Scientist: The target is the P2 subunit of Pseudomonas phenol 2-monooxygenase: MSLVFIVLQDNDNARYLVEGIVEDNPQAKVLHQPALIRIEAENRLEIRRDTMEEKFGRTWDVQEMLVDVITIGGNVDEDEERFVLEWKN

The starting nanobody, numbered sequentially rather than by an antibody scheme, is: EVQLVESGGGLVQTGGSLRLSCTASGSPVSDLSMGWYRQVPGTQYELVAGILPGDYIVYEDSVKGRFTISRDNAKNTLYLQMNSLKPEDTGMYYCAGYSESTQELSWGQGTQVTVSS

The two are predicted to dock like this:
Amino acid sequence: MSLVFIVLQDNDNARYLVEGIVEDNPQAKVLHQPALIRIEAENRLEIRRDTMEEKFGRTWDVQEMLVDVITIGGNVDEDEERFVLEWKN
Amino acid sequence: EVQLVESGGGLVQTGGSLRLSCTASGSPVSDLSMGWYRQVPGTQYELVAGILPGDYIVYEDSVKGRFTISRDNAKNTLYLQMNSLKPEDTGMYYCAGYSESTQELSWGQGTQVTVSS
């Protein structure tokens, strides 16, 4: 049982990011805090480029999400297609 | 409570360099997710550079190759080395730190950077 999480700035991009993250991680919980949005899940969060391109309606790079990120909890496993948070055993 | 104090801003000509410092108290910088943000008049805060858990470093595209974020745990200080400065880099620069233990984001008071042409 390992909680992973991502904390985002509460800005215009965050609405699209939250929608895309929740679509691919239906077990995730979204917590609104002052100026922040925290998304957390047990074991794993996967953030996918193809889903985000649908939400933003344009090309989207996994790396461009990082400028909206305040912090993460989990080991990062990323490539051009996805960004995954998961604690390694 | 985490407190952050910035310094090192000032007036510099295009092509010049500045080094910003952010000294933390109330928490080791190694326990914080930290970053530098800037506010261009009429806009929201924009991340310039950040250090996330696991020493995962992020730069805004416009500063890649010119700016370097680092921290010195012994001095409890976060740095931003700013080289090849452009007038577009002008703004108020803020240090921010997020503590997972309190789930609170702390901001410094800001330091002005002005780059003249």

How does it sit?

Colleague: Nothing here has been made or measured; all structures and outcomes are predictions. The nanobody lies mainly against the target's strands. In CDR3, Tyr98 and Leu105 cover a hydrophobic patch around target Leu36 and Ile70, while Glu100 pairs with target Arg38. CDR2 reaches target Leu66 and Val76, and CDR1's Ser33 hydrogen-bonds to target Thr71. The framework meets target Gln9 and Val67. Substitutions go into the template, the best design so far.

Scientist: What about Ser33 to Gly, Pro53 to Val, Tyr59 to Ile and Glu100 to Asp?

Colleague: Ser33 bonds to target Thr71, Pro53 grazes target Thr71 and Ile72, Tyr59 grazes target Val67, and Glu100 meets target Phe5 and Arg38. Predicted affinity is lower, with no reliable pose. Losing the hydroxyl and shortening the acid may both cost polar contacts.

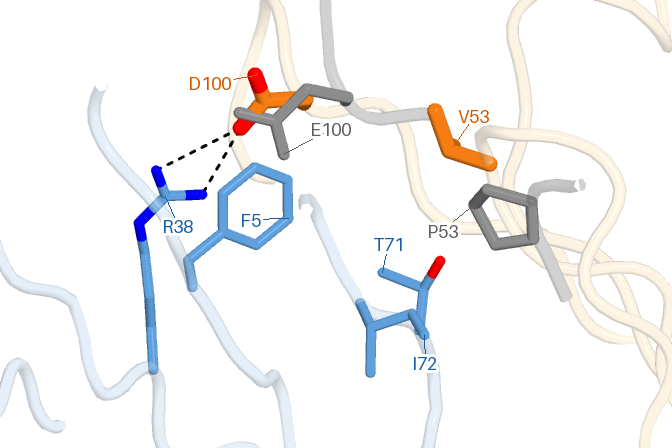
Glu100 to Asp and Pro53 to Val, with old side chains gray, new ones orange, and target Phe5, Arg38, Thr71 and Ile72 blue. Throughout, dashed lines are the polar contacts of just the one model drawn; the description keeps to bonds found in a majority of the models.

Scientist: And Ser33 to Glu, Pro53 to Leu, Tyr56 to Asp and Leu105 to Met?

Colleague: Besides the contacts at 33 and 53, this involves Tyr56, which lies on target Leu66 and Val76 and hydrogen-bonds to target Glu78, and Leu105, on target Leu36 and Ile70. Predicted affinity is much lower, and the placement is uncertain. Asp56 would bring negative charge toward hydrophobic residues and another acid.

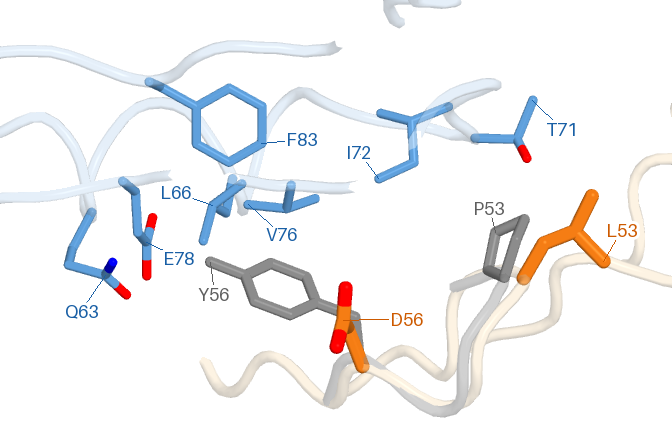
Tyr56 to Asp and Pro53 to Leu, overlaid on the template's pose near target Leu66, Ile72, Val76 and Glu78.

Scientist: Ser33 to Gln, Pro53 to Leu, Val58 to Leu and Tyr59 to Leu?

Colleague: Ser33 and Pro53 sit by target Thr71, Val58 rests on target Leu66, and Tyr59 brushes target Val67. This design has far lower predicted affinity and no dependable pose. Larger side chains at 33 or 58 may not fit.

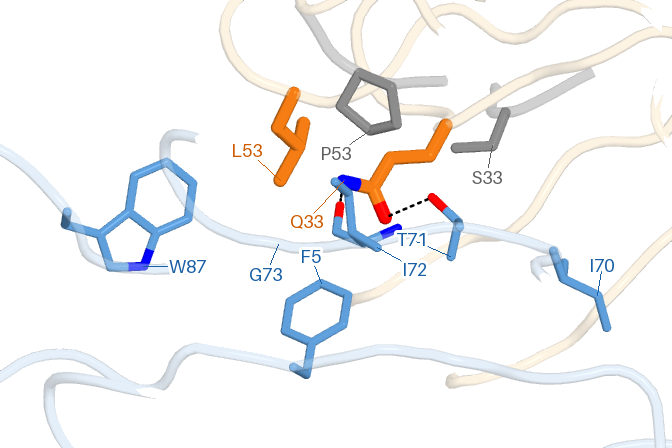
Ser33 to Gln and Pro53 to Leu near target Ile70, Thr71 and Ile72.

Scientist: Pro53 to Asn with Gln103 to Glu?

Colleague: Pro53 only skims target Thr71 and Ile72, and Gln103 hydrogen-bonds to target Gln33. Predicted affinity is much higher, so this becomes the template. Asn53 settles against target Ile72, and Glu103 keeps the bond to Gln33. In the framework, Tyr37 now contacts target Ile70 and bonds to the backbone of target Val69, while Tyr45's backbone bonds to target Gln9. The whole nanobody may be seating better, though neither substitution can be credited alone.

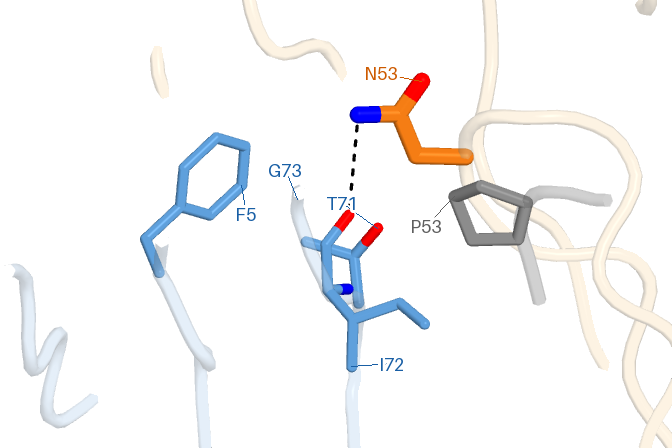
Pro53 to Asn near target Thr71, Ile72 and Gly73.

Scientist: What if we take Tyr56 to Arg and Tyr59 to Arg?

Colleague: Tyr56 now covers target Ile72 and Val76 and bonds to target Glu78; Tyr59 lightly touches target Gln63. Predicted affinity comes out far lower, without a trustworthy pose. Arginine might pair with Glu78, but it is probably a poor replacement for a ring on hydrophobic side chains.

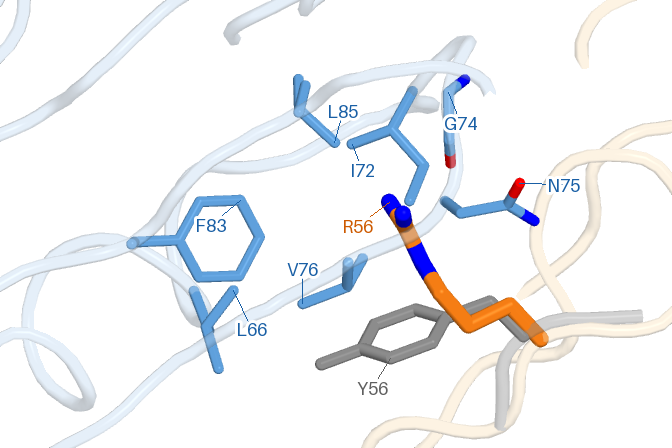
Tyr56 to Arg, overlaid on the template's pose near target Leu66, Ile72 and Val76.

Scientist: Val58 to Leu and Leu105 to Tyr?

Colleague: Val58 touches target Leu66, and Leu105 touches target Leu36 and Ile70. The pair gives much lower predicted affinity and no settled pose. Both replacements are larger, so crowding at either site is plausible.

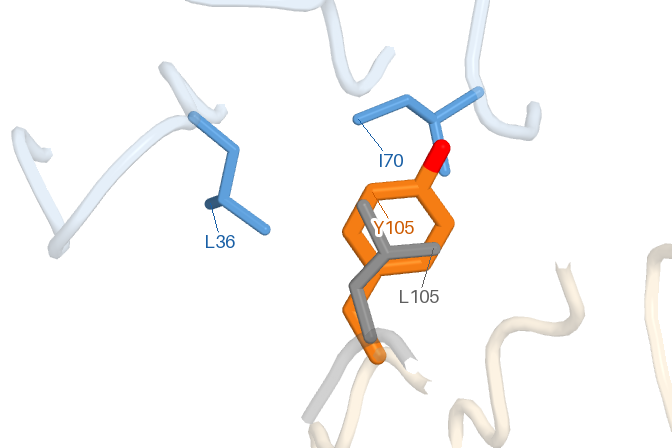
Leu105 to Tyr beside target Leu36 and Ile70.

Scientist: How about Leu52 to Met, Tyr56 to Arg, Val58 to Ile and Leu105 to Trp?

Colleague: Leu52 rests on target Thr71, Tyr56 on target Ile72 and Val76, Val58 on target Leu66, and Leu105 on target Leu36 and Ile70. Predicted affinity is far lower, and the pose is unresolved. Charge at 56 and bulk at 105 are both suspects.

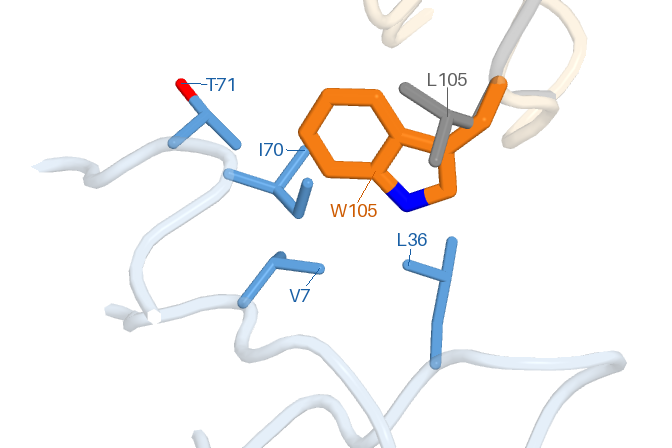
Leu105 to Trp, overlaid on the template's pose near target Val7, Leu36 and Ile70.

Scientist: Gly54 to Leu with Leu105 to Val?

Colleague: Gly54 has no consistent contact, while Leu105 spans target Leu36 and Ile70. Here predicted affinity is lower. Leu54 reaches target Trp87, but Val105 retains only Leu36. The shorter side chain may leave a gap, or the loop may need glycine's flexibility.

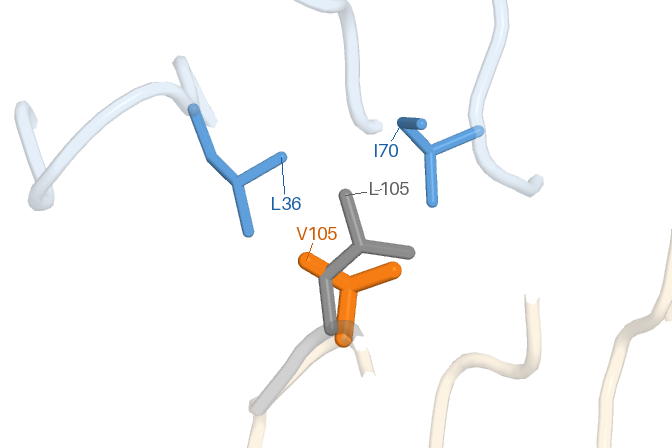
Leu105 to Val beside target Leu36 and Ile70.

Scientist: Tyr56 to Pro, Val58 to Leu, Tyr98 to Asp and Glu100 to Thr?

Colleague: Tyr56 and Val58 meet target Ile72, Val76 and Leu66. Tyr98 covers target Val7, Leu36, Ile70 and Thr71, and Glu100 meets target Phe5 and Arg38. Much lower predicted affinity follows, with no clear placement. Both rings go, and burying an acid at 98 would likely be costly.

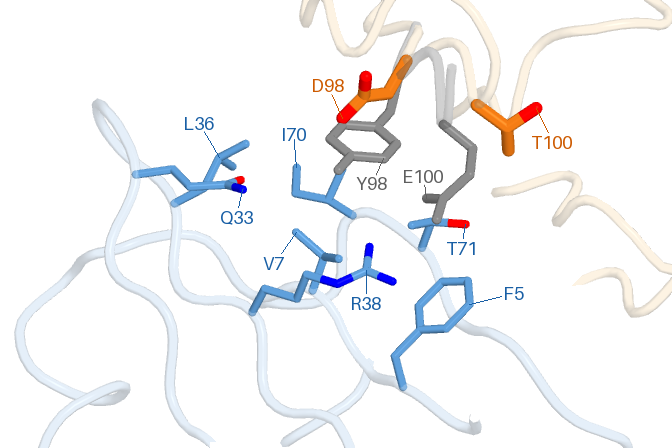
Tyr98 to Asp and Glu100 to Thr, overlaid on the template's pose near target Phe5, Val7, Arg38 and Ile70.

Scientist: Asn53 to Asp, Tyr98 to Lys, Glu100 to Ser and Leu105 to Gly?

Colleague: Asn53 touches target Ile72, Glu100 pairs with target Arg38, and Tyr98 and Leu105 share the target's Leu36 and Ile70 patch. Predicted affinity is much lower, and no convincing pose emerges. Lysine and glycine probably strip that patch of its hydrophobic cover.

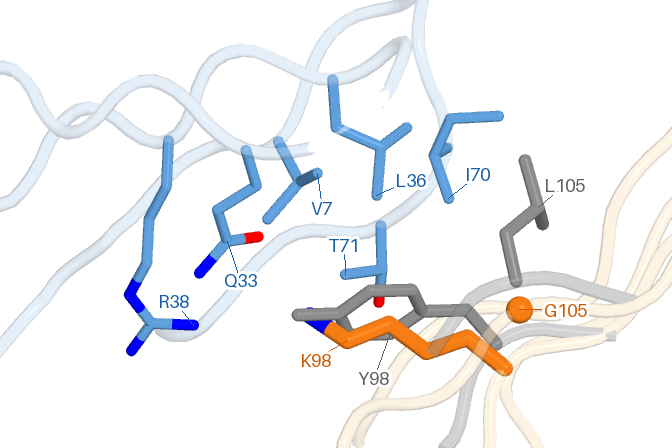
Tyr98 to Lys and Leu105 to Gly, overlaid on the template's pose near target Val7, Leu36 and Ile70.

Scientist: Then Leu52 to Tyr, Tyr56 to Asn, Val58 to Phe and Glu100 to Ser?

Colleague: In order, the old residues touch target Thr71, Ile72 and Val76, Leu66, and Phe5 and Arg38. The result is far lower predicted affinity and an uncertain pose. Rings at 52 and 58 may crowd the interface without replacing the one lost at 56.

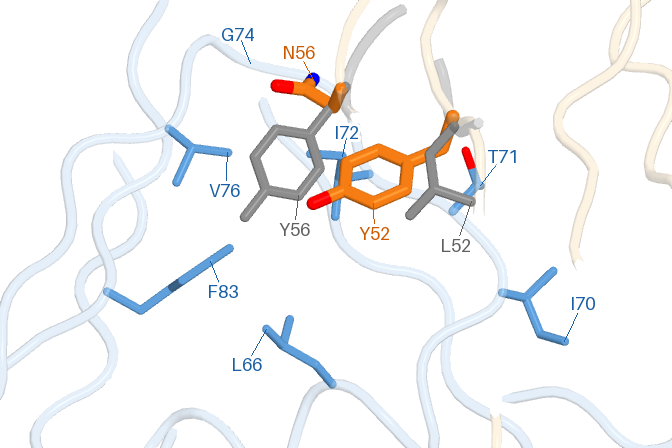
Leu52 to Tyr and Tyr56 to Asn, overlaid on the template's pose near target Leu66, Thr71, Ile72 and Val76.

Scientist: Asn53 to Leu, Val58 to Trp, Tyr98 to Trp and Glu103 to Thr?

Colleague: Asn53 meets target Ile72, Val58 target Leu66, Tyr98 the patch around target Ile70, and Glu103 target Gln33. Predicted affinity is far lower, with no firm placement. The tryptophans may simply be too large.

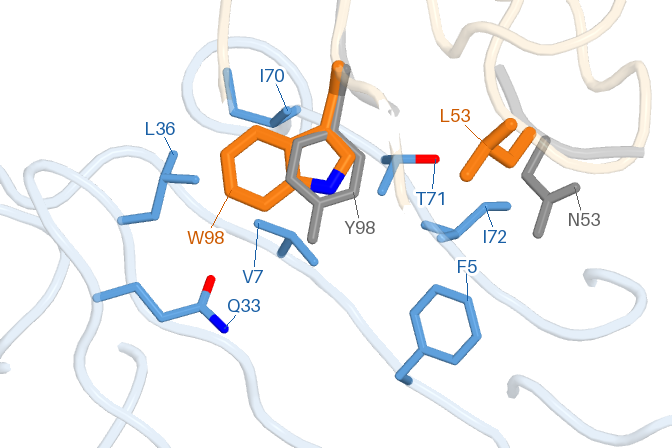
Tyr98 to Trp and Asn53 to Leu, overlaid on the template's pose near target Val7, Leu36, Ile70 and Ile72.

Scientist: Leu52 to Lys and Tyr98 to Leu?

Colleague: Both touch target Thr71, and Tyr98 extends over target Val7, Leu36 and Ile70. This gives much lower predicted affinity and no reliable pose. Leucine may not match the flat ring's coverage, or Lys52 may bury a charge.

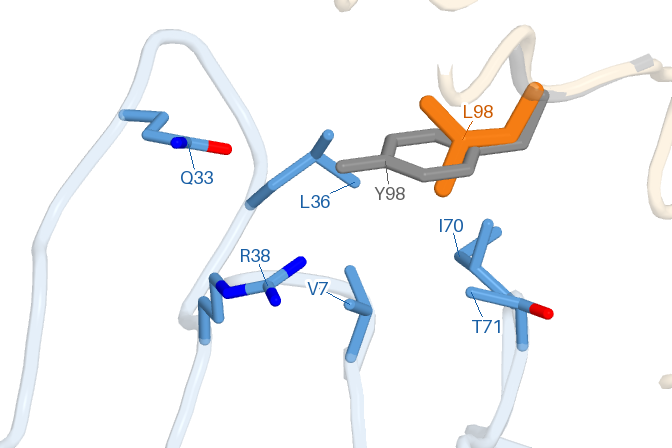
Tyr98 to Leu, overlaid on the template's pose near target Val7, Leu36, Ile70 and Thr71.

Scientist: Asn53 to Tyr, Asp55 to Asn, Ser99 to Asp and Glu100 to Met?

Colleague: Asn53 touches target Ile72, and Asp55 and Ser99 have no lasting contacts. Glu100 lies on target Phe5 and forms a salt bridge with target Arg38. Predicted affinity is higher, making this the template. Tyr53 reaches target Trp87, Met100 stays on Phe5, and Asn55 and Asp99 remain free. Tyr56 loses its bond to target Glu78, but Glu103 now pairs with Arg38. Hydrophobic contact with the target's aromatic rings may help, though no substitution is isolated.

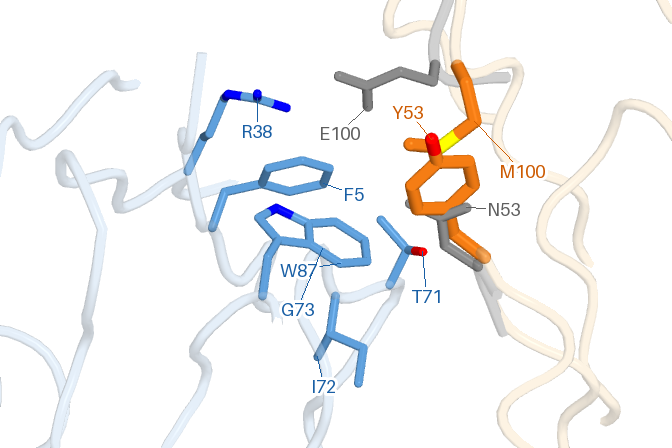
Asn53 to Tyr and Glu100 to Met near target Phe5, Arg38, Ile72 and Trp87.

Scientist: What about Tyr53 to Glu, Asp99 to Ser, Met100 to Glu and Glu103 to Gln?

Colleague: Tyr53 lies on target Trp87, Met100 on target Phe5, and Glu103 pairs with target Arg38; Asp99 has no regular partner. Predicted affinity is much lower, and the pose is doubtful. An acid probably suits Trp87 poorly, although the CDR3 reversions could also be responsible.

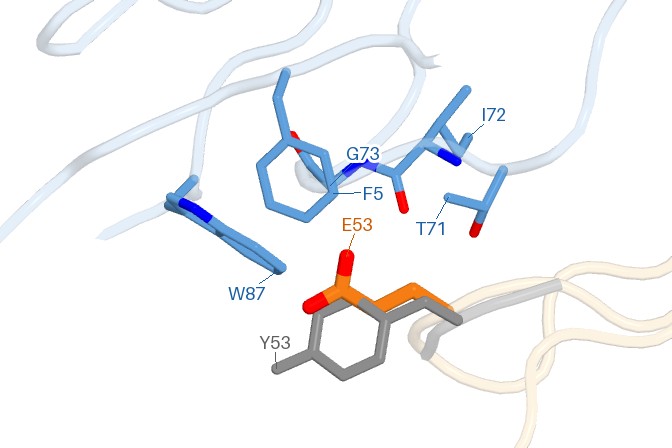
Tyr53 to Glu, overlaid on the template's pose near target Ile72 and Trp87.

Scientist: Ser33 to Leu, Tyr53 to Leu, Met100 to Asn and Glu103 to Thr?

Colleague: These meet target Thr71, Trp87, Phe5 and Arg38, respectively. The design shows far lower predicted affinity, without a dependable pose. Leu33 cannot make the side-chain hydrogen bond, nor Thr103 the salt bridge, and either loss could matter.

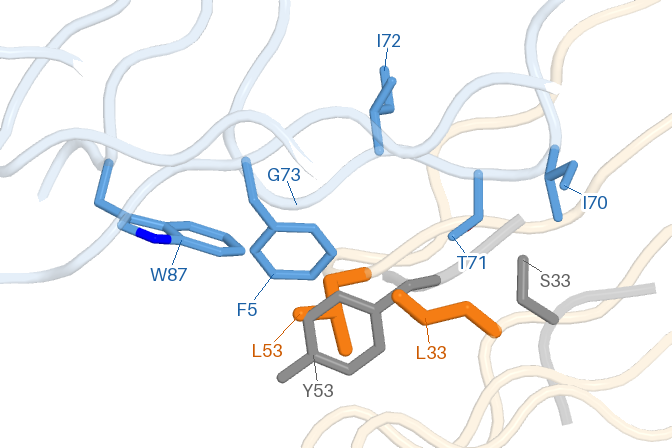
Tyr53 to Leu and Ser33 to Leu near target Thr71, Ile72 and Trp87.

Scientist: Tyr53 to Lys with Glu103 to Pro?

Colleague: Tyr53 contacts target Trp87, and Glu103 target Arg38. Predicted affinity is far lower, and the placement is unclear. Proline removes the charge and may distort CDR3, while lysine gives up the aromatic contact.

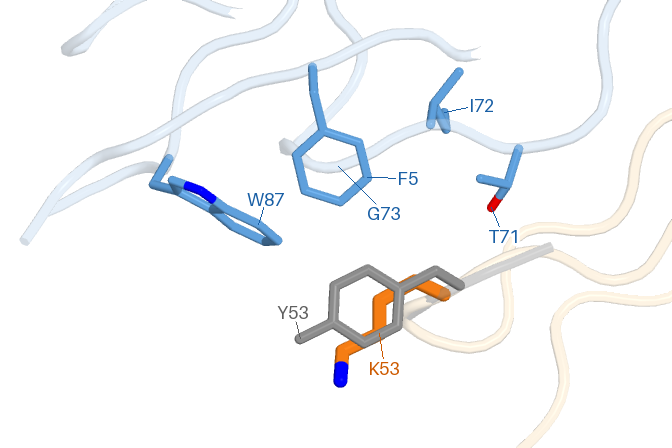
Tyr53 to Lys, overlaid on the template's pose near target Ile72 and Trp87.

Scientist: Asn55 to Asp, Asp99 to Ser, Met100 to Glu and Glu103 to Gln?

Colleague: Asn55 and Asp99 lack stable contacts, Met100 touches target Phe5, and Glu103 pairs with target Arg38. Much lower predicted affinity results. Yet Glu100 keeps Phe5 and regains Arg38, Gln103 bonds to target Gln33 and touches Arg38, and Tyr53's backbone bonds to target Thr71. Positions 55 and 99 stay free. These contacts don't explain the drop. Since this is the starting sequence with only Tyr53 added, that tyrosine alone evidently cannot match the template.

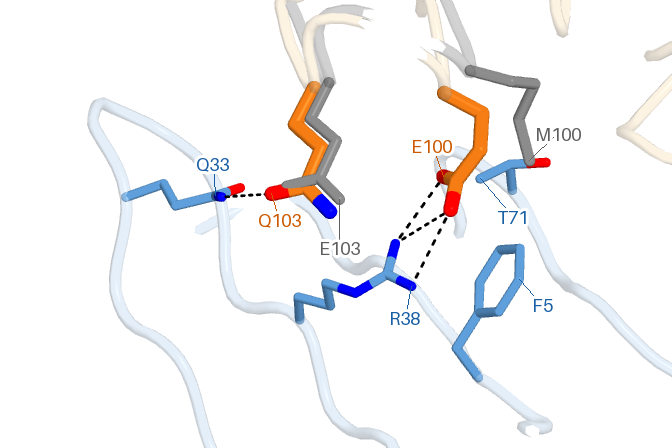
Glu103 to Gln and Met100 to Glu near target Phe5, Gln33 and Arg38.

Scientist: Which design is best overall?

Colleague: The one with Pro53 to Tyr, Asp55 to Asn, Ser99 to Asp, Glu100 to Met and Gln103 to Glu. Its predicted affinity is far higher than the starting design's, and its interface is confidently modelled: EVQLVESGGGLVQTGGSLRLSCTASGSPVSDLSMGWYRQVPGTQYELVAGILYGNYIVYEDSVKGRFTISRDNAKNTLYLQMNSLKPEDTGMYYCAGYDMSTEELSWGQGTQVTVSS

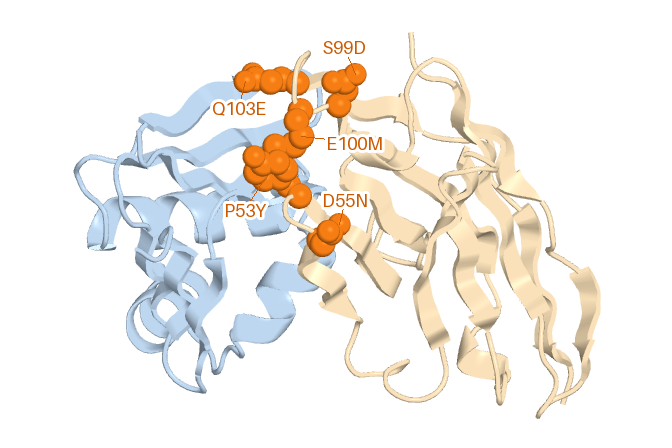
The final complex, with the target pale blue, the binder pale orange and side chains that differ from the start as orange spheres.

Scientist: So what does this target want from a binder?

Colleague: The predictions favor hydrophobic cover on its strands: Tyr98 over target Val7, Ile70 and Thr71, Leu105 on target Leu36 and Ile70, and Tyr56 on target Ile72 and Val76. Compact Val58 suits target Leu66, and small, polar Ser33 suits target Thr71. Framework Tyr37, Tyr45 and Leu47 add hydrogen bonds involving backbone atoms at target Val69, Gln9 and Val67. The favored combination also puts an aromatic at 53 against target Trp87, methionine at 100 against target Phe5, and an acid at 103 facing target Arg38.

They disfavor designs with charge at 52, 56 or 98, extra bulk at 33 or 58, or a replacement for Leu105. Because substitutions always come in groups, these are tendencies rather than rules for single positions.